The target is UPF0122 protein B5F80_07905 from Bacillota, possibly a single domain of it.

Target sequence: MLEDVVRKGRLLDIYGPLLTERQRRCMEMYFEMDLSLTEIGEELNISRQGAYDMLRRASRSLEEYEERLHLLARNDAAREKLDQAAALLEQGTAEQIEQAAHILKEIEL

Starting nanobody sequence, numbered sequentially along the chain: QVQLQESGGGLVQAGGSLRLSCAASGRDSSTADTGWFRQAPGKEREFVATILPVIESAYYTDSVKGRFTISRDNAKNTVYLQMNSLKPDDTAVYYCAADDRLSKRFTRPKAYQYWGQGTQVTVSS

Predicted complex (target, then binder):
């Protein structure tokens, strides 16, 4: 799956509850269930163009939420620090344990 | 219900450029995922490039990255393939194809429901 599709799925996981029920269903059908625009239109009883427009509007809303809230970016930053600390703890020297502890204290939630 | 017509092919020297056009008509043609394939003599049809309008992304086969650019003009309902730095290996019949949903299947000819008739591109050394 392409990096752009992965990003949309992650945004949908975080911000999906802020979408309308129809927008969320439409996004899930397209990105998670791999349905075509025609199939989504049939399921929602709207035209193929209507499904396309709803996906574009919902996608824009997800990006706007991230632009204001930055929850995906904050989660990524925290994961990066967690991964760094975990790698240090794998080797486990006294110096590496101290470095891991320092990194963990710097995480902003 | 989507009808596709390619144009812009021809003979060009290596290093030259061509722009192919794929004019789409019919119901829902403006929202279709559209791609380019090519078929050299004796070979299977292979993926070249696609543009996925819902995702707003373009994808290319490795051999054309940096040389070819796919774009869409919504006002004319036309998809273009700008081909620069052409090589003799680019010689083929180029086909425009469209489908309703391409996601991870966009490189597979069988995933495309609608096809144009093809336009010949010949790159001489």
């Amino acid at each position: 799956m392409l990096e752009d599709v992965v990003r949309k799925g992650r945004l949908l996981d975080i911000y999906g509850p802020l979408l309308t029920e129809r927008q969320r269903r439409c996004m899930e059908m397209y990105f998670e269930m791999d349905l075509s625009l025609t199939e989504i239109g049939e399921e929602l009883n709207i035209s193929r163009q209507g499904a396309y427009d709803m996906l574009r509007r919902a996608s824009r809303s997800l990006e706007e939420y991230e632009e204001r809230l930055h929850l995906l970016a904050r989660n990524d930053a925290a994961r990066e620090k967690l991964d760094q600390a975990a790698a240090l703890l794998e080797q486990g020297t006294a110096e590496q344990i101290e470095q891991a502890a320092h990194i963990l204290k710097e995480i902003e939630l | 219900q989507v009808q596709l017509q390619e144009s812009g092919g021809g003979l060009v020297q290596a290093g030259g450029s061509l722009r192919l056009s794929c004019a789409a008509s019919g119901r829902d043609s403006s929202t279709a995922d559209t791609g380019w394939f090519r078929q050299a003599p004796g070979k299977e049809r292979e993926f070249v490039a696609t543009i996925l309008p819902v995702i707003e992304s373009a994808y290319y086969t490795d051999s054309v990255k940096g040389r070819f650019t796919i774009s869409r003009d919504n006002a004319k309902n036309t998809v273009y393939l700008q081909m620069n730095s052409l090589k003799p290996d680019d010689t083929a019949v180029y086909y425009c194809a469209a489908d309703d949903r391409l996601s991870k299947r966009f490189t597979r000819p069988k995933a495309y429901q609608y096809w144009g008739q093809g336009t010949q591109v010949t790159v001489s050394s």

All structures and all gains or losses in binding described here are computed, and none has been checked by experiment.

## Threonine at position 101

The first variant carries R101→T in the binder's CDR3. In the starting design, R101 lies against target residues Y30, D34, L35 and S36, forms a salt bridge with D34, and hydrogen bonds to Y30 and the L35 backbone.

The replacement is predicted to be harmful, and the variant has no reliably modelled binding position. Threonine has neither the reach nor the charge of arginine, although one variant cannot show whether the cause is lost bonding or a poor fit of the branched side chain. The starting design remains the parent.

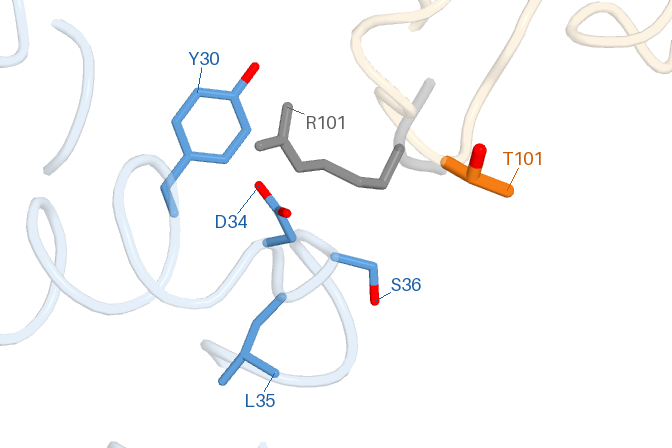
R101→T beside target Y30, D34, L35 and S36, with the old side chain in gray, the new one in orange and target residues in blue. In every panel, a dashed line is a polar contact in that particular model; the text goes by what most predictions agree on, which may be fewer bonds.

## Positions 32, 58 and 101

This variant combines A32→Y + A58→T + R101→S, one replacement in each CDR. Binder A32 only grazes target R48, A58 makes no lasting contact, and R101 holds its network around target Y30 and D34.

The combination is predicted to be helpful and becomes the parent. Y32 now rests against target R48, T58 stays clear of the target, and S101 keeps only a contact with target S36. An aromatic ring is a good partner for the flat guanidinium group of arginine, which may contribute, but no single replacement can be credited. The salt bridge from R101 is evidently dispensable in this setting.

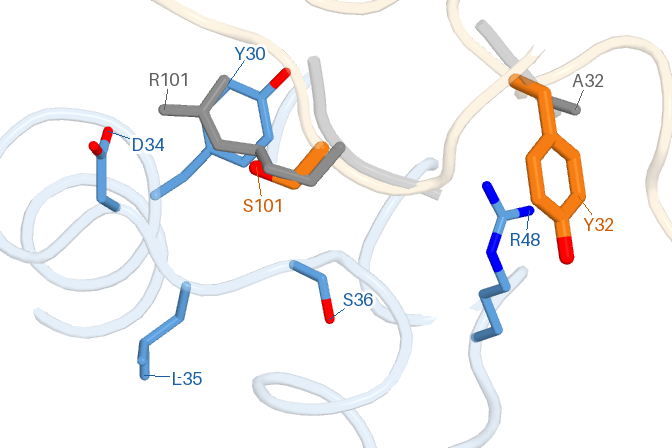
R101→S and A32→Y, with target Y30, D34, L35, S36 and R48.

## Positions 55, 59 and 103

In I55→L + Y59→S + S103→D, two replacements fall in CDR2 and one in CDR3. Binder I55 sits against target F31, Y59 contacts target L2 and hydrogen bonds to D4, and S103 brushes target L2 and D34.

Together they are predicted to be very harmful, leaving no dependable model of the complex, and the parent is kept. Serine gives up the tyrosine's ring and reach, aspartate brings negative charge near the acidic target D34, and leucine reshapes a hydrophobic contact. Any of these could be responsible.

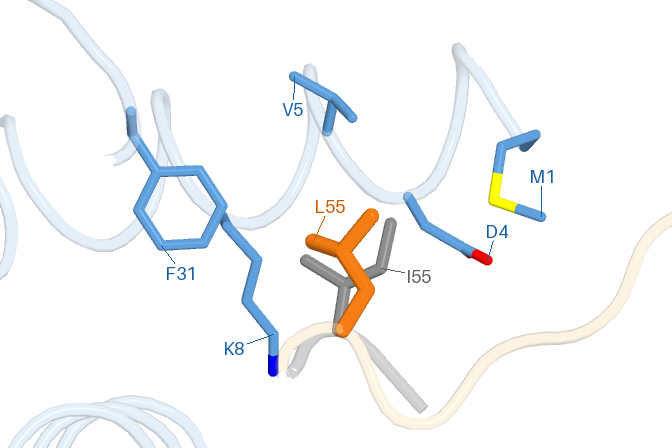
I55→L, with target M1, D4, V5, K8 and F31.

## Positions 31, 33 and 55

The next variant is T31→M + D33→M + I55→R. In CDR1, T31 hydrogen bonds to target R48 and touches Y52, while D33 is at the edge of contact with target Y30. Binder I55 leans on target F31.

A large harmful effect is predicted, with no trustworthy placement of the binder, so the variant is dropped. Methionine cannot reproduce the hydroxyl bond of T31, and arginine puts a charge on a hydrophobic patch near target K8. The loss of D33 may matter too, but the three effects cannot be separated.

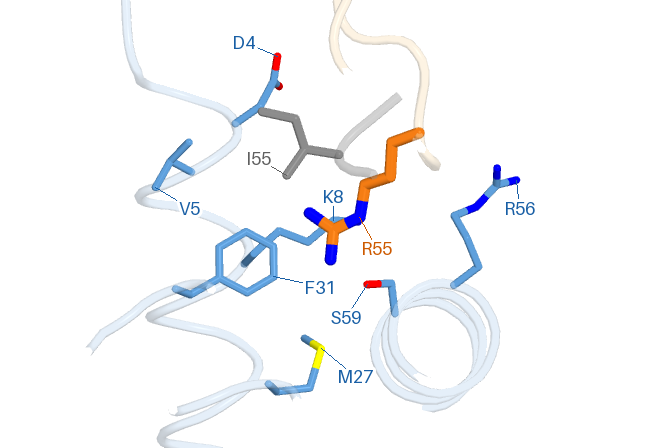
I55→R with the variant overlaid on the parent's pose, showing target D4, V5, K8, M27, F31, R56 and S59.

## Glycine at position 102

L102→G removes a CDR3 side chain that has no persistent contact with the target.

This replacement is predicted to be helpful, and it is carried forward. G102 lightly approaches target Y30, D34, L35 and S36, but the clearer changes involve its neighbours. Binder D100 gains a hydrogen bond to the backbone of target L37, and S103 reaches target V5 and bonds to the Y30 backbone. In exchange, D100 lets go of target S36, and binder D28 loses its backbone bond to target R48. Glycine probably gives the loop the room and flexibility to settle differently against the target.

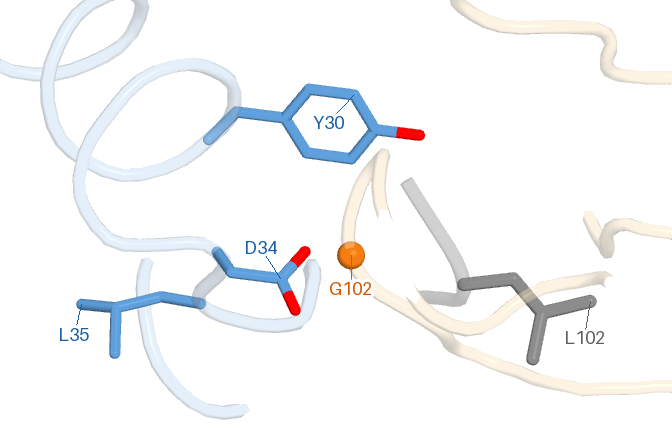
L102→G with the old binder overlaid on the new pose, near target Y30, D34 and L35.

## Tyrosine at position 33

D33→Y places an aromatic ring in CDR1, where the aspartate makes only marginal contact with target Y30.

On its own, this is predicted to be very harmful, and no convincing bound arrangement emerges. The parent stays. So faint a contact does not explain the result; the aspartate may support the binder's own loops, or the site may lack space for a larger residue.

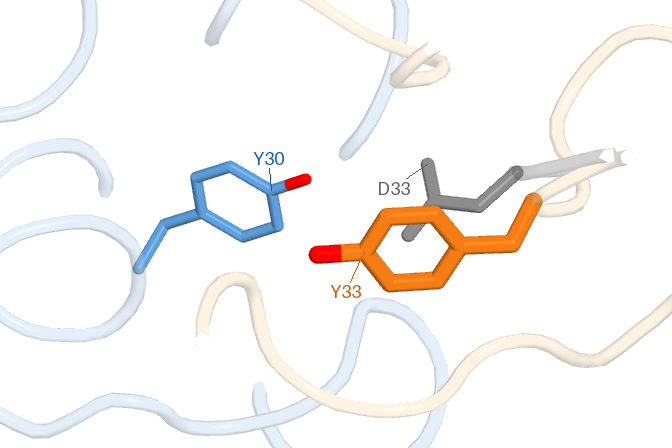
D33→Y beside target Y30.

## Positions 54, 101 and 102

V54→Y + S101→V + G102→M enlarges three side chains. Binder V54 nestles among target Y30, L37, Y52 and L55. S101 skims target Y30 and S36, and G102 skims the same residues along with D34 and L35.

The set is predicted to be severely harmful and is discarded, as the binder can no longer be placed with confidence. Crowding is a plausible cause, since tyrosine may overfill the hydrophobic pocket that holds valine, and methionine restores bulk where its removal was favorable. No one replacement is isolated.

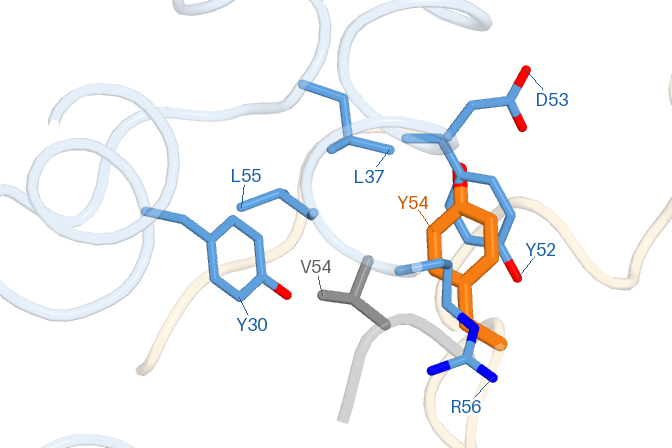
V54→Y with the variant overlaid on the parent's pose, among target Y30, L37, Y52, D53, L55 and R56.

## Tryptophan at position 101

S101→W puts the largest side chain in place of a serine that only just reaches target Y30 and S36.

The predicted effect is strongly harmful, and the parent is unchanged. Despite its size, W101 makes only glancing contact with target Y30, D34 and L35. Binder D100 loses its hydrogen bonds to the backbone of target L37 and T38, and I55 parts from target D4, while binder D28 gains contact with target R48. The rigid ring seems to disturb the seating of CDR3 without finding a pocket of its own.

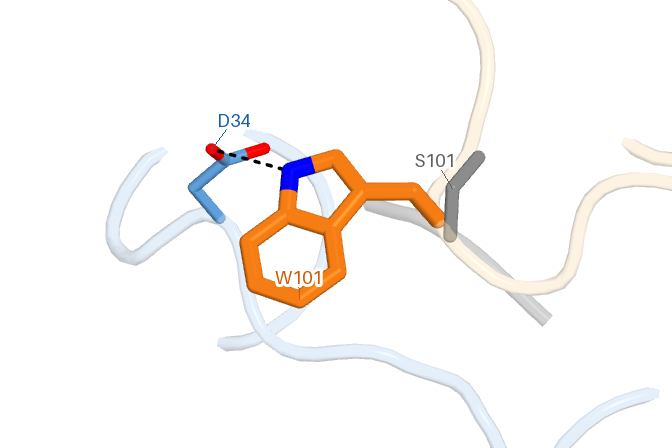
S101→W beside target D34.

## Glycine at position 101

S101→G removes the side chain of the same serine, with its faint contacts to target Y30 and S36.

The variant becomes the parent, as the replacement is predicted to be helpful. G101 itself only brushes target Y30, L35 and S36. Binder D100, however, regains its hydrogen bond to target S36 and sits against both S36 and T38, at the cost of its bond to the L37 backbone. Consecutive glycines likely let CDR3 follow this surface more closely. Size alone does not account for position 101, since arginine fares better than threonine in the starting design, perhaps because its polar bonds pay for its bulk.

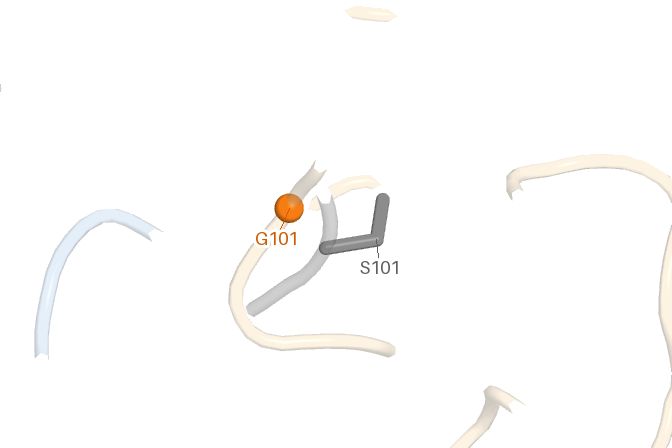
S101→G, with no target residue near enough to be drawn.

## Threonine at position 100

D100→T alters a well-connected CDR3 residue. The aspartate forms a salt bridge with target R48 and hydrogen bonds to S36 and T38, including the T38 backbone.

The replacement is predicted to be very harmful and is not retained. T100 keeps only a slight touch on target S36. Binder D99 takes up a salt bridge with target R48, K104 moves its hydrogen bond from the backbone of target E32 to that of F31, and S103 loses contact with F31. In this parent, the rearrangement apparently cannot make up for a carboxylate that ties several polar target groups together.

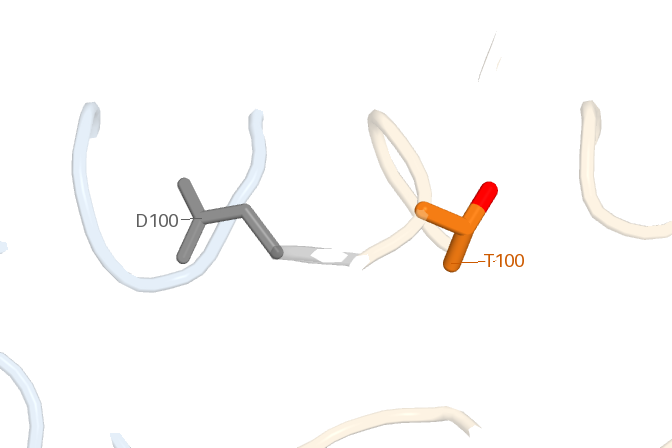
D100→T with the old binder overlaid on the new pose, where no target residue is near enough to be drawn.

## Positions 53, 101 and 106

This variant carries P53→Y + G101→A + F106→Y. Binder P53 rests on target Y52, G101 lies lightly over target Y30, L35 and S36, and F106 contacts target L2.

The three are predicted to be markedly harmful, so the parent stands. Y53 still meets target Y52, but A101 has no stable contact and Y106 only grazes target L2. Binder I55 also loses target D4 and V5, and D100 loses its hydrogen bond to target S36. Giving up a rigid proline or a flexible glycine could alter either loop, though the blame cannot be apportioned.

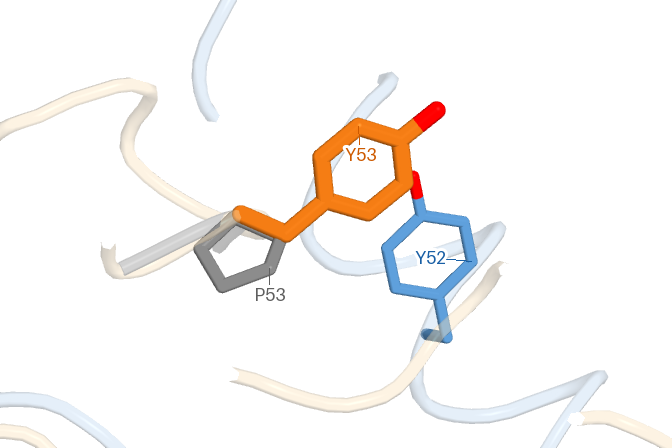
P53→Y beside target Y52.

## Glutamate at position 103

S103→E introduces a charge into CDR3. The serine lies against target V5, Y30 and F31, hydrogen bonds to the Y30 backbone, and bonds through its own backbone to target D34.

The replacement is predicted to be harmless, with no clear gain either, and the parent keeps its serine. E103 retains just a marginal contact with target D34. Binder K104 takes over the contact with target V5 and the bond to the Y30 backbone, giving up its bonds to E32 and D34. Binder D28 regains its backbone bond to target R48, while D100 loses some contact with target T38. The loop appears to compensate by handing the serine's role to its neighbour.

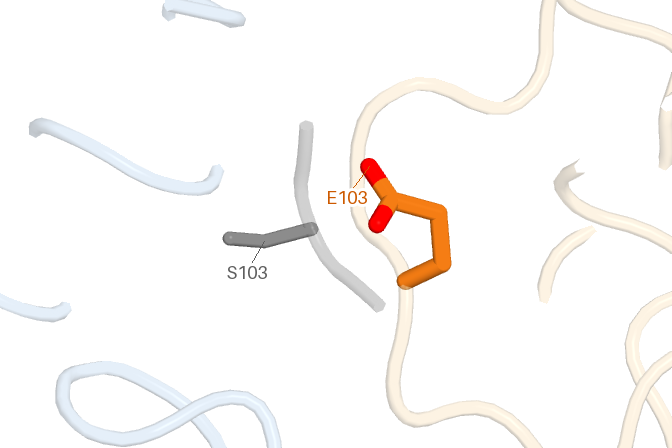
S103→E with the old binder overlaid on the new pose, and no target residue close enough to appear.

## Arginine at position 33

D33→R reverses the charge of the CDR1 residue that lies just within reach of target Y30.

This is predicted to be highly harmful, and D33 is kept. R33 makes no lasting contact with the target, yet CDR2 is affected. Binder P53 leaves target Y52, V54 trades target L37 for R56, and E56 no longer lies against R56, while I55 gains target K8. Since tyrosine is also unfavorable here, a small or acidic residue may be needed to hold the neighbouring loops in shape.

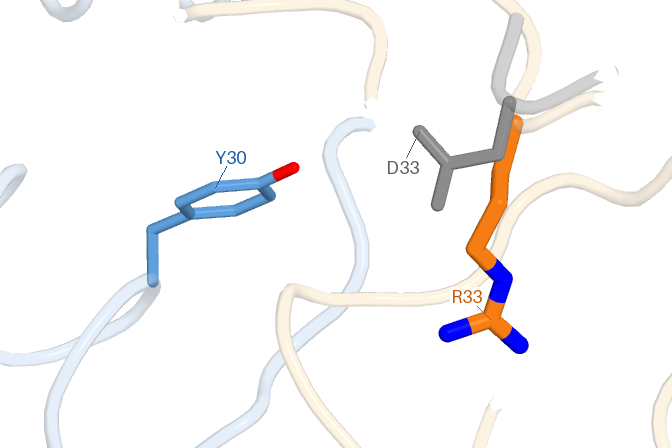
D33→R beside target Y30.

## Positions 52, 100 and 104

L52→I + D100→T + K104→L spans CDR2 and CDR3. Binder L52 is in faint contact with target L2, and D100 holds target S36, T38 and R48. K104 lies against target D34 and hydrogen bonds to it and to the E32 backbone.

The combination is predicted to be helpful and becomes the parent. The binder shifts on the target, with L104 settling against target Y30 and F31, T100 bonding through its backbone to target R48, and I52 brushing target V5 and Y30. Binder I51 now meets target L2, and P53 and V54 engage target R56. Binder I55 and S57 release target D4, and S103 loses its bond to the Y30 backbone.

D100→T is predicted to be very harmful alone, so its accommodation here depends on one or both of its companions. Leucine suits the aromatic patch and may favor a pose that no longer needs the carboxylate, but its contribution is not isolated.

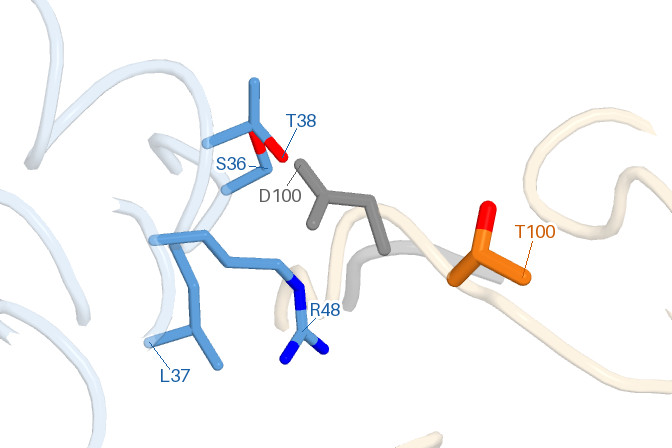
D100→T, with target S36, L37, T38 and R48.

## Phenylalanine at position 53

P53→F replaces a CDR2 proline that rests against target Y52 and hydrogen bonds through its backbone to target R56.

A harmful effect is predicted, and the proline stays. F53 preserves the backbone bond but loses target Y52. CDR1 loosens as well, with binder T31 losing target R48 and Y52, and Y32 losing R48. The compact proline probably fits against Y52 in a way that lets CDR1 lie close, a reading consistent with the earlier variant containing tyrosine here.

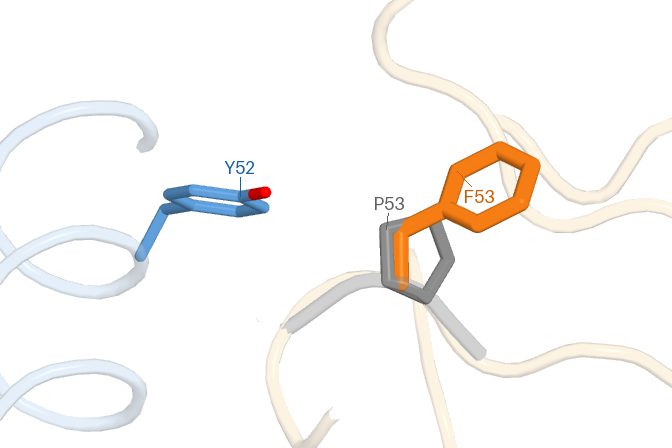
P53→F beside target Y52.

## Positions 56, 58 and 101

In E56→T + T58→I + G101→L, each original residue is engaged. Binder E56 forms salt bridges with target R56 and R60. T58 contacts target L2 and pairs its backbone with those of E3 and V5, while G101 does the same with target L37 and T38.

The variant is predicted to be very harmful, with no credible model of the bound state, and is set aside. Threonine cannot form the salt bridges, and leucine may obstruct the close approach that backbone pairing requires, although the individual effects are unresolved.

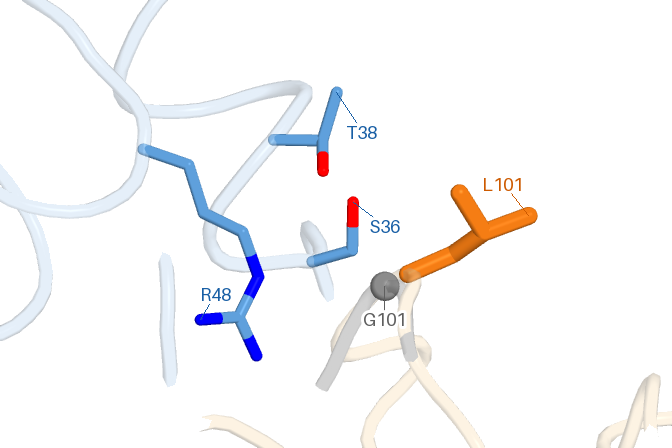
G101→L with the variant overlaid on the parent's pose, near target S36, T38 and R48.

## What the target favors

The best design overall is the parent established by L52→I + D100→T + K104→L, which also retains A32→Y + A58→T + R101→G + L102→G. Its predicted binding is far better than that of the starting design, and its interface is modelled with confidence.

Final sequence: QVQLQESGGGLVQAGGSLRLSCAASGRDSSTYDTGWFRQAPGKEREFVATIIPVIESTYYTDSVKGRFTISRDNAKNTVYLQMNSLKPDDTAVYYCAADTGGSLRFTRPKAYQYWGQGTQVTVSS

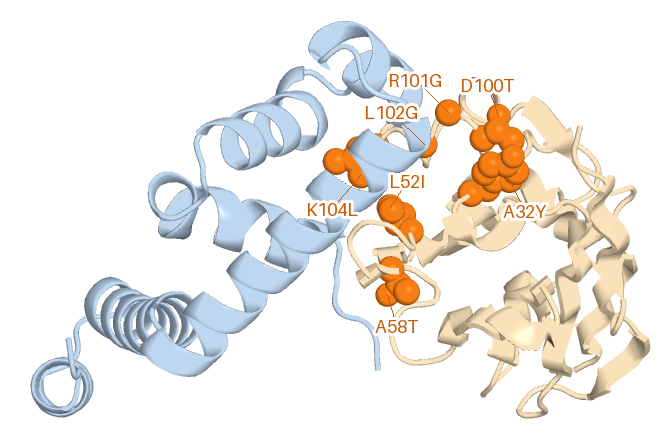
The final complex, with the target in pale blue, the binder in pale orange and side chains that differ from the start as orange spheres.

The predictions favor compact hydrophobic residues on the target's nonpolar surfaces. Binder P53 fits against target Y52, and V54 lies among target Y30, L37, Y52, L55 and R56. I55 covers target V5, Y30 and F31, and L104 joins it on Y30 and F31. Around this core, the target's arginines have polar or aromatic partners, with binder E56 pairing with R56 and R60, and T31 and Y32 meeting R48. Several of these preferences rest on modelled contacts and combined replacements alone.

Backbone hydrogen bonds carry much of the remaining interface. Binder T58 pairs with target E3 and V5, and glycines at 101 and 102, each favored individually, bring CDR3 against target L37 and T38. Position 100 favors aspartate in the earlier pose and accepts threonine when I52 and L104 accompany it, while position 103 tolerates glutamate in the earlier pose.

The predictions argue against bulky hydrophobic residues at 101 and 102, aromatic rings at 53, and tyrosine or arginine in place of D33. Overall, they favor close-fitting loops and modest side chains over added bulk.